Scientist: How can a small helical binder grip a surface where greasy and aromatic side chains lie among charged ones? The target is a GIY-YIG domain-containing protein from Haemonchus.

Target sequence: MTGVVYKITCRDCGDEYIGETARPLNVRAKEHMDGMRRLKESTALGSHRMRKHNGGGFEVTVEVVAQESELWARKTLEAFWIQVTDPKMNRREECLAITRELRPYIRLAFPQ

Starting minibinder: QRLSDEEALRLALGIFERYRDPDRLERSARALRREFFPEAADPRERRRLFRELVRFMRRQGYSPGEARRVARALLGDQ

Structure prediction before any mutation:
């Protein structure tokens, strides 16, 4: 399955990660699992393993939350899923950047 | 978790301002409708939000036709 927005959930603590990929999900998921396995702190699961589990292992679930083959539409869906989920495994920059960029436009929904 | 129609519109407005291409916006709006804007429980609220989205897009410089096209893609015919 390609062109997806997906959610990874830590079964131990419930923390979540939202991502998108144009490639097969199993290929992308393997990259995530490799990061966790090798304790790569530059990756979401590697960082989670060190920060939340002190290097201990954990199990995850991976689920598709949307399919969209077109890049811009898929990134739009990802942004919505990030906002709805408040995913703790995503970098704070990813979440804050979306929120910060939306702040000026919140006033437009309430024009007075 | 569900967003109210009002919350979803506010998020969409922020995203739509970033993408200044009406064709990309229309594709994105249809994707958002599929996932986050199901059939309205309150058609009156949906019509209000439609008008607000059209007004917002007109303020961003889109033609009336472009604005209505994107609004229909996101919220359905009104």

Colleague: It must cover the nonpolar patches without stranding a charge. All structures and binding outcomes here are computed predictions, with no experimental measurement behind them.

Scientist: Take Q1K, E17R, Y19W and S28D. The binder's Q1 grazes the target's V84, E17 meets Y105, Y19 meets W72, and S28 hydrogen-bonds to T76.

Colleague: Together they are predicted to be very harmful, leaving no reliable pose. Aspartate may be costly to bury against T76, though no mutation is isolated.

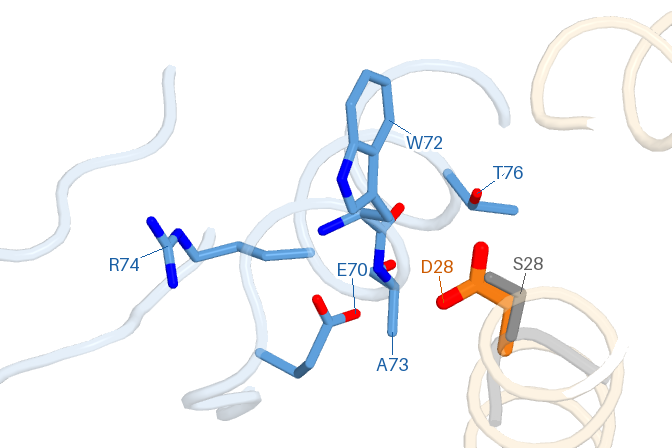
S28D overlaid near target W72, A73 and T76, with the old side chain gray, the new one orange and target residues blue. The close-ups each come from a single predicted structure, whose polar contacts are dashed; some don't hold up in repeat predictions, and the text doesn't count them.

Scientist: What about L9F, R27M, S28G and E35D? L9 has no steady partner, R27 forms a salt bridge with E68, hydrogen-bonds to S69 and touches E70, S28 bonds to T76, and E35 rests on L77.

Colleague: The modelled interface improves greatly, making this the baseline. The pose shifts: M27 lies against E70 and W72, G28 brushes A73 and T76, D35 keeps L77, and F9 stays unengaged. Binder A31 gains A73, and I15 trades T76 for A79. Glycine may let the second helix settle closer, offsetting the lost polar bonds, but the credit is shared.

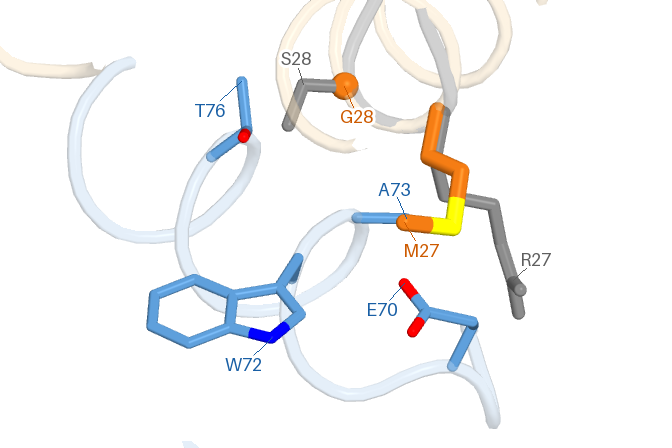
R27M and S28G overlaid near target E70, W72, A73 and T76.

Scientist: Next come E7T, E26R and M27L. E7 skims L108 and A109, E26 has no regular partner, and M27 touches E70 and W72.

Colleague: Computed binding goes up, so all three join the baseline. T7 now meets Y105, L27 keeps only E70, and R26 makes no steady contact. Threonine's methyl group may suit the aromatic ring.

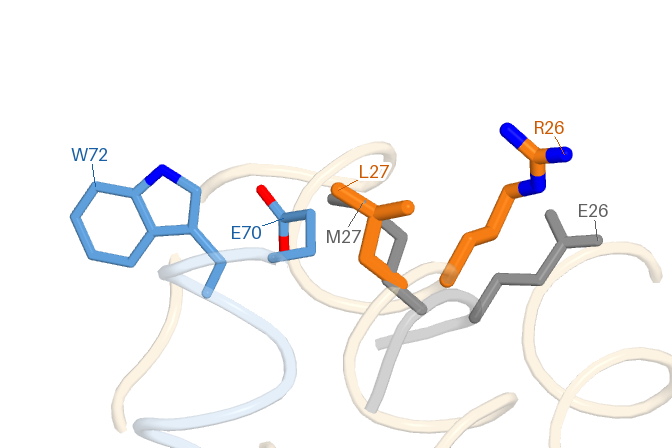
M27L and E26R with target E70 and W72.

Scientist: And L27I, A31S and L32F? In the second helix, L27 touches E70, A31 sits against A73 and L77, and L32 against T76 and F80.

Colleague: They are predicted to destabilize the complex severely, and no dependable pose emerges. A hydroxyl at 31 or a ring at 32 could disturb close nonpolar packing.

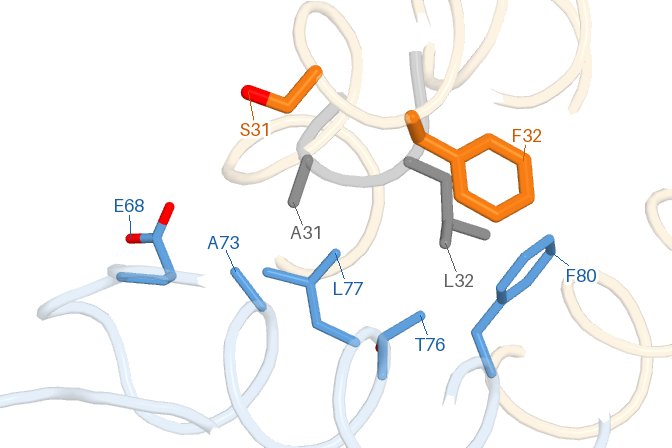
A31S and L32F overlaid near target A73, T76, L77 and F80.

Scientist: Consider I15H, Y19L, L25A and F36H. I15 covers A79 and F80, Y19 grazes W72, K75 and T76, L25 lacks a target partner, and F36 meets F80 and W81.

Colleague: Computed binding drops sharply, with the binder's placement uncertain. Both histidines put polar rings where hydrocarbon covers F80, a plausible cost.

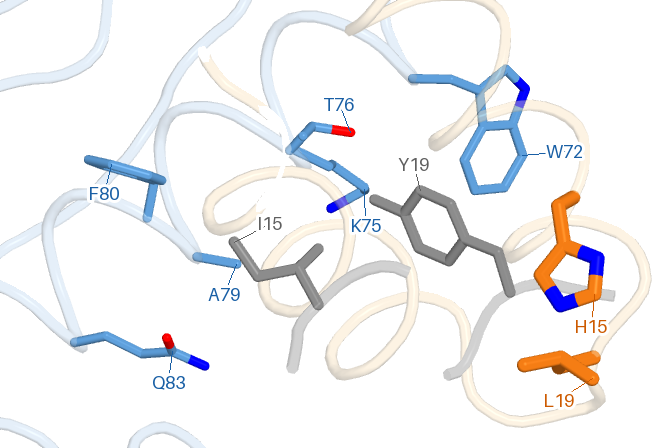
I15H and Y19L overlaid near target W72, A79 and F80.

Scientist: How about I15S, L27W, G28L and R34H? I15 lies on A79 and F80, L27 on E70, and G28 just reaches A73 and T76. R34 pairs with E68 and hydrogen-bonds to Q67's backbone.

Colleague: The modelled interface deteriorates badly, with no clear pose. Serine probably leaves a gap, leucine may crowd position 28, and histidine lacks arginine's reach and dependable charge.

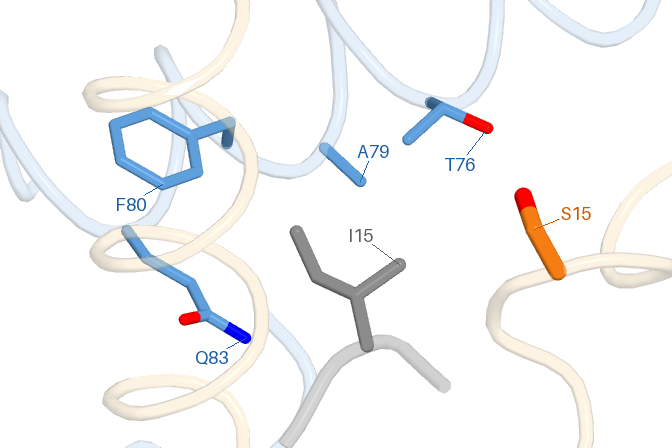
I15S overlaid near target A79 and F80.

Scientist: Then R10M, L11F and R34F? R10 touches L102, L11 nestles among F80, Q83 and I106, and R34 holds Q67 and E68.

Colleague: This variant is predicted to be highly harmful and finds no convincing placement. Phenylalanine cannot make R34's polar bonds and may be too bulky at 11.

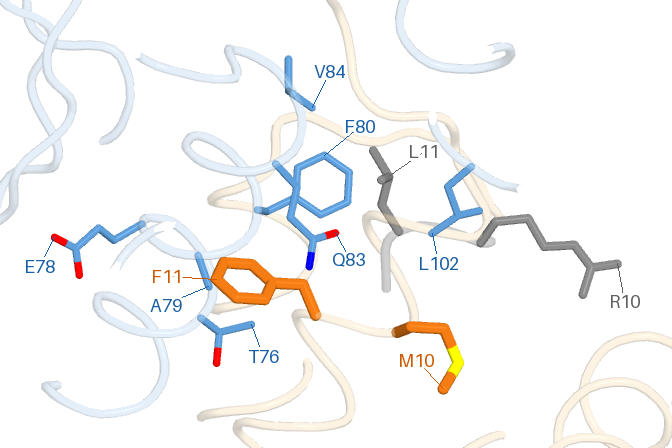
L11F and R10M overlaid near target F80, Q83 and L102.

Scientist: Suppose we take Q1H, A8L and I15Q. Q1 skims A109, F110 and P111, A8 grazes F80, and I15 covers A79 and F80.

Colleague: Computed binding falls steeply. H1 still brushes A109 and P111, Q15 keeps both partners, and L8 presses on F80, which binder L3 loses. Perhaps L8 displaces L3, or the amide at 15 suits its nonpolar neighbours poorly.

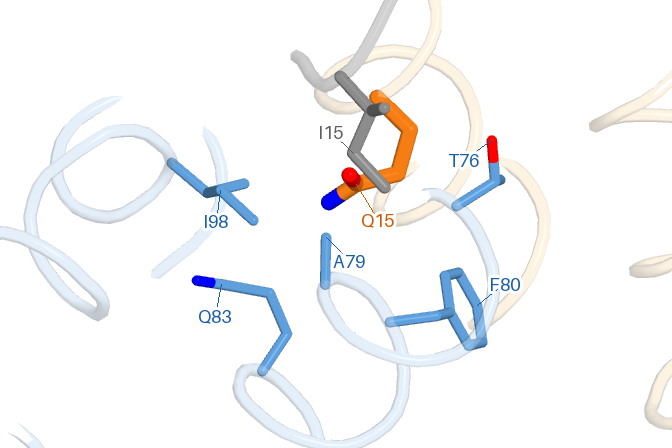
I15Q with target A79, F80 and Q83.

Scientist: What of I15W, Y19L, P22S and L27R? I15 contacts A79 and F80, Y19 skims W72, K75 and T76, P22 has no steady partner, and L27 touches E70.

Colleague: A large destabilization of the complex is predicted, and the pose is unresolved. Tryptophan is hydrophobic but may overfill the space at 15.

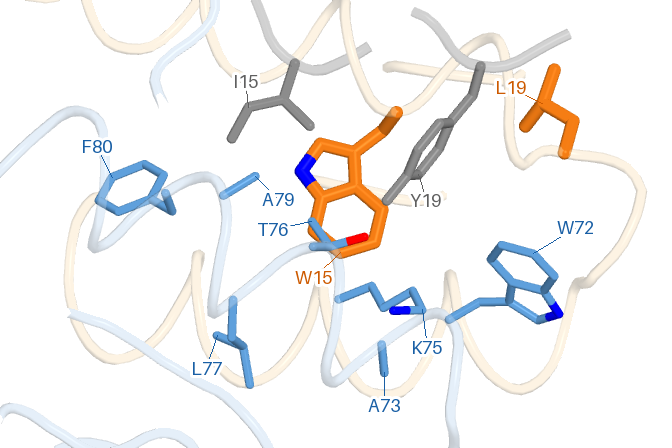
I15W and Y19L overlaid near target W72, A79 and F80.

Scientist: Now L11Y, L27M, G28I and F36Y. L11 meets F80, Q83 and I106, L27 meets E70, G28 brushes A73 and T76, and F36 meets F80 and W81.

Colleague: The modelled interface gets much worse, without a trustworthy pose. An earlier baseline accommodates M27, so suspicion falls on the added bulk at 11 and 28 or the hydroxyl at 36.

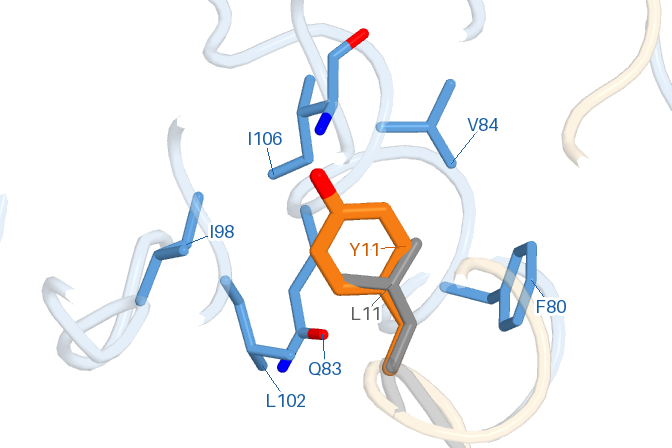
L11Y overlaid near target F80, Q83 and I106.

Scientist: And Q1D, R24A and A31S? Q1 grazes A109 through P111, R24 lies on W72, and A31 touches A73 and L77.

Colleague: These are predicted to do serious harm, leaving the binding mode undefined. Alanine cannot cover tryptophan as arginine does, and serine again brings polarity to a nonpolar spot. Either could matter.

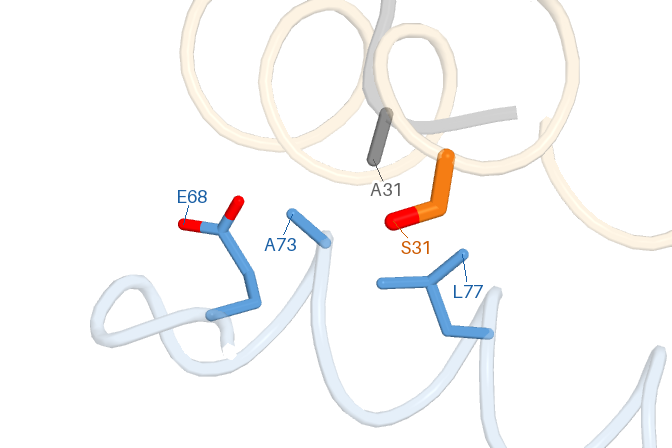
A31S overlaid near target A73 and L77.

Scientist: Take L27W, G28Y and F36L, where L27 touches E70, G28 skims A73 and T76, and F36 rests on F80 and W81.

Colleague: Computed binding goes far down, and no pose is well supported. Large rings at 27 and 28 might prop the helix away from the target.

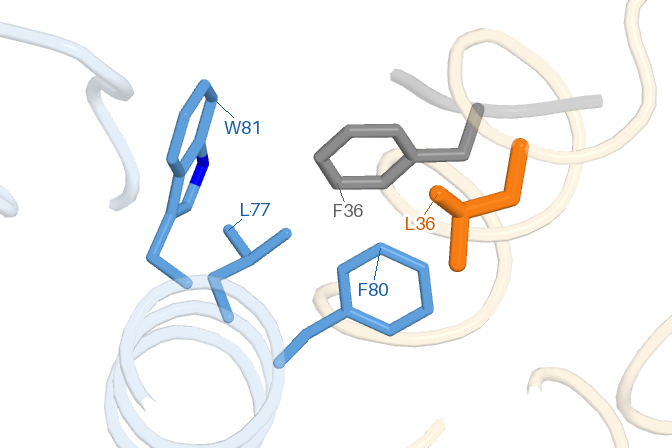
F36L overlaid near target L77, F80 and W81.

Scientist: What about Y19F, L27I, R34H and F36L? Y19 brushes W72, K75 and T76, L27 meets E70, R34 bonds to Q67 and E68, and F36 meets F80 and W81.

Colleague: They are predicted to destabilize the complex greatly, with no settled arrangement. Though mostly conservative, they probably sacrifice both a salt bridge and aromatic packing.

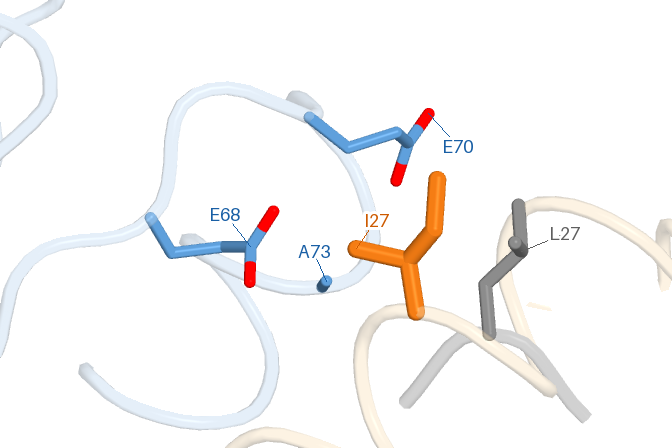
L27I overlaid near target E68, E70 and A73.

Scientist: Consider Q1V, R10V, L32V and D35P. Q1 skims A109 through P111, R10 touches L102, L32 touches T76 and F80, and D35 touches L77.

Colleague: The modelled interface deteriorates severely, and the placement is unreliable. Valine and especially proline suit helices poorly, so the binder's own shape may suffer.

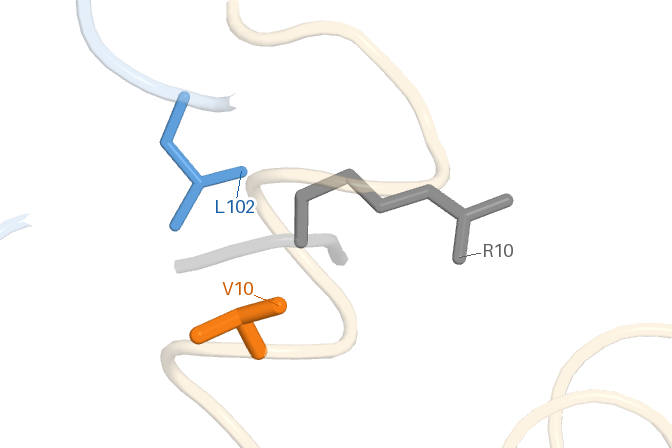
R10V overlaid near target L102.

Scientist: Next are Q1R, A8K, R10G and R24F. Q1 grazes A109 through P111, A8 grazes F80, R10 meets L102, and R24 meets W72.

Colleague: Computed binding declines greatly. In a shifted pose, K8 reaches F80 and F24 keeps W72, while R1 and G10 make no steady contact. Binder F36 gains L77, but T7 loses Y105 and R18 loses L96, suggesting a loosened first helix.

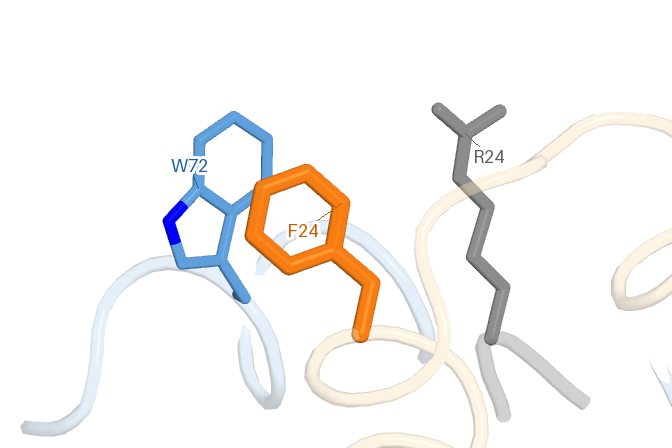
R24F overlaid near target W72.

Scientist: How about T7N, A8E and R34H? T7 lies on Y105, A8 brushes F80, and R34 holds Q67 and E68.

Colleague: The set is predicted to be very harmful, yielding no credible pose. Glutamate puts charge beside F80, and histidine again may fail to reach E68.

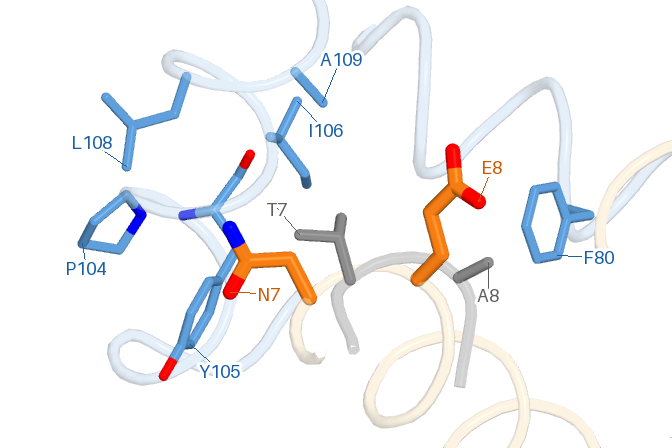
T7N and A8E overlaid near target F80 and Y105.

Scientist: And R10Y, L11Q, I15M and Y19N? R10 touches L102, L11 touches F80, Q83 and I106, I15 covers A79 and F80, and Y19 skims W72, K75 and T76.

Colleague: The modelled interface worsens greatly. The binder shifts, putting Y10 on Y105 and I106, Q11 on Q83 and I98, M15 on L96, and N19 on W72. Positions 11 and 15 both leave F80 and R34 loses its bond to Q67, losses the new contacts apparently cannot repay.

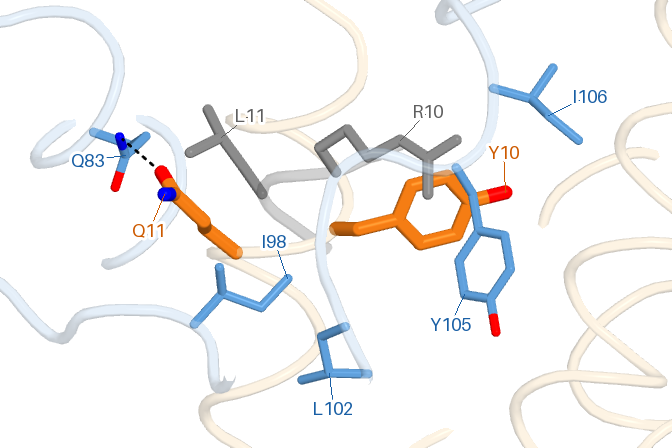
L11Q and R10Y overlaid near target Q83, I98, Y105 and I106.

Scientist: What about Q1R, L3F and R10S? Q1 grazes A109 through P111, L3 spans F80, A109 and F110, and R10 meets L102.

Colleague: Computed binding goes down. F3 keeps F80 and gains V84 but leaves A109 and F110, R1 has no steady partner, and S10 only brushes Y105 and I106. Binder E17 gains T99 while T7 loses Y105. Weaker coverage of the target's last helix may be responsible.

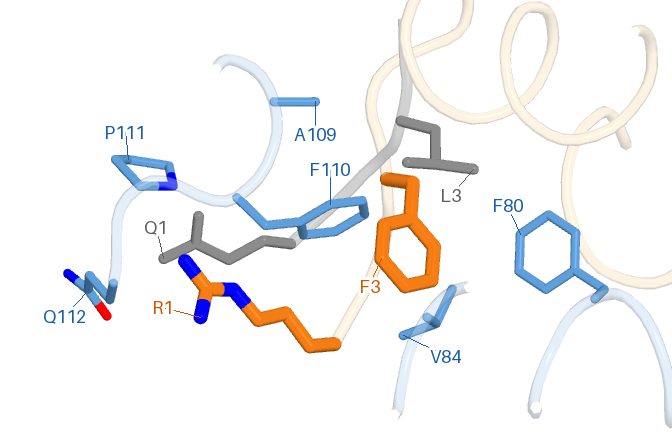
L3F and Q1R with target F80, V84, A109 and F110.

Scientist: Which design comes out best?

Colleague: The baseline carrying E7T, L9F, E26R, R27L, S28G and E35D. It is predicted to bind far better than the start, with a confidently modelled interface.

Its sequence: QRLSDETAFRLALGIFERYRDPDRLRLGARALRRDFFPEAADPRERRRLFRELVRFMRRQGYSPGEARRVARALLGDQ

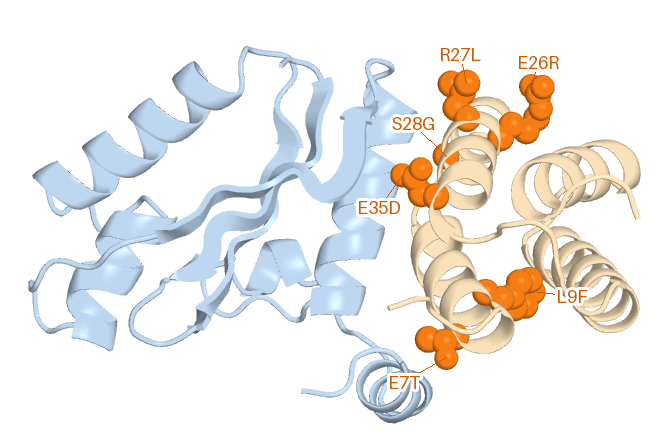
The final complex, with the target pale blue, the binder pale orange and side chains that differ from the start as orange spheres.

Scientist: So what does this target want?

Colleague: The predictions favor a nonpolar cluster around the target's F80, built from binder L3, L11, I15, L32 and F36, with F36 also meeting W81. They favor aliphatic side chains at 11 and 15, and small residues at 28 and 31, facing A73, T76 and L77. At the edges, binder T7 meets Y105, R10 meets L102, R24 covers W72, L27 touches E70, and R34 bonds to Q67 and E68.

They disfavor polar groups in the cluster, extra bulk at 8, 11, 15 or 28, and replacing R34. Because mutations always come in groups, each single-position preference remains an inference.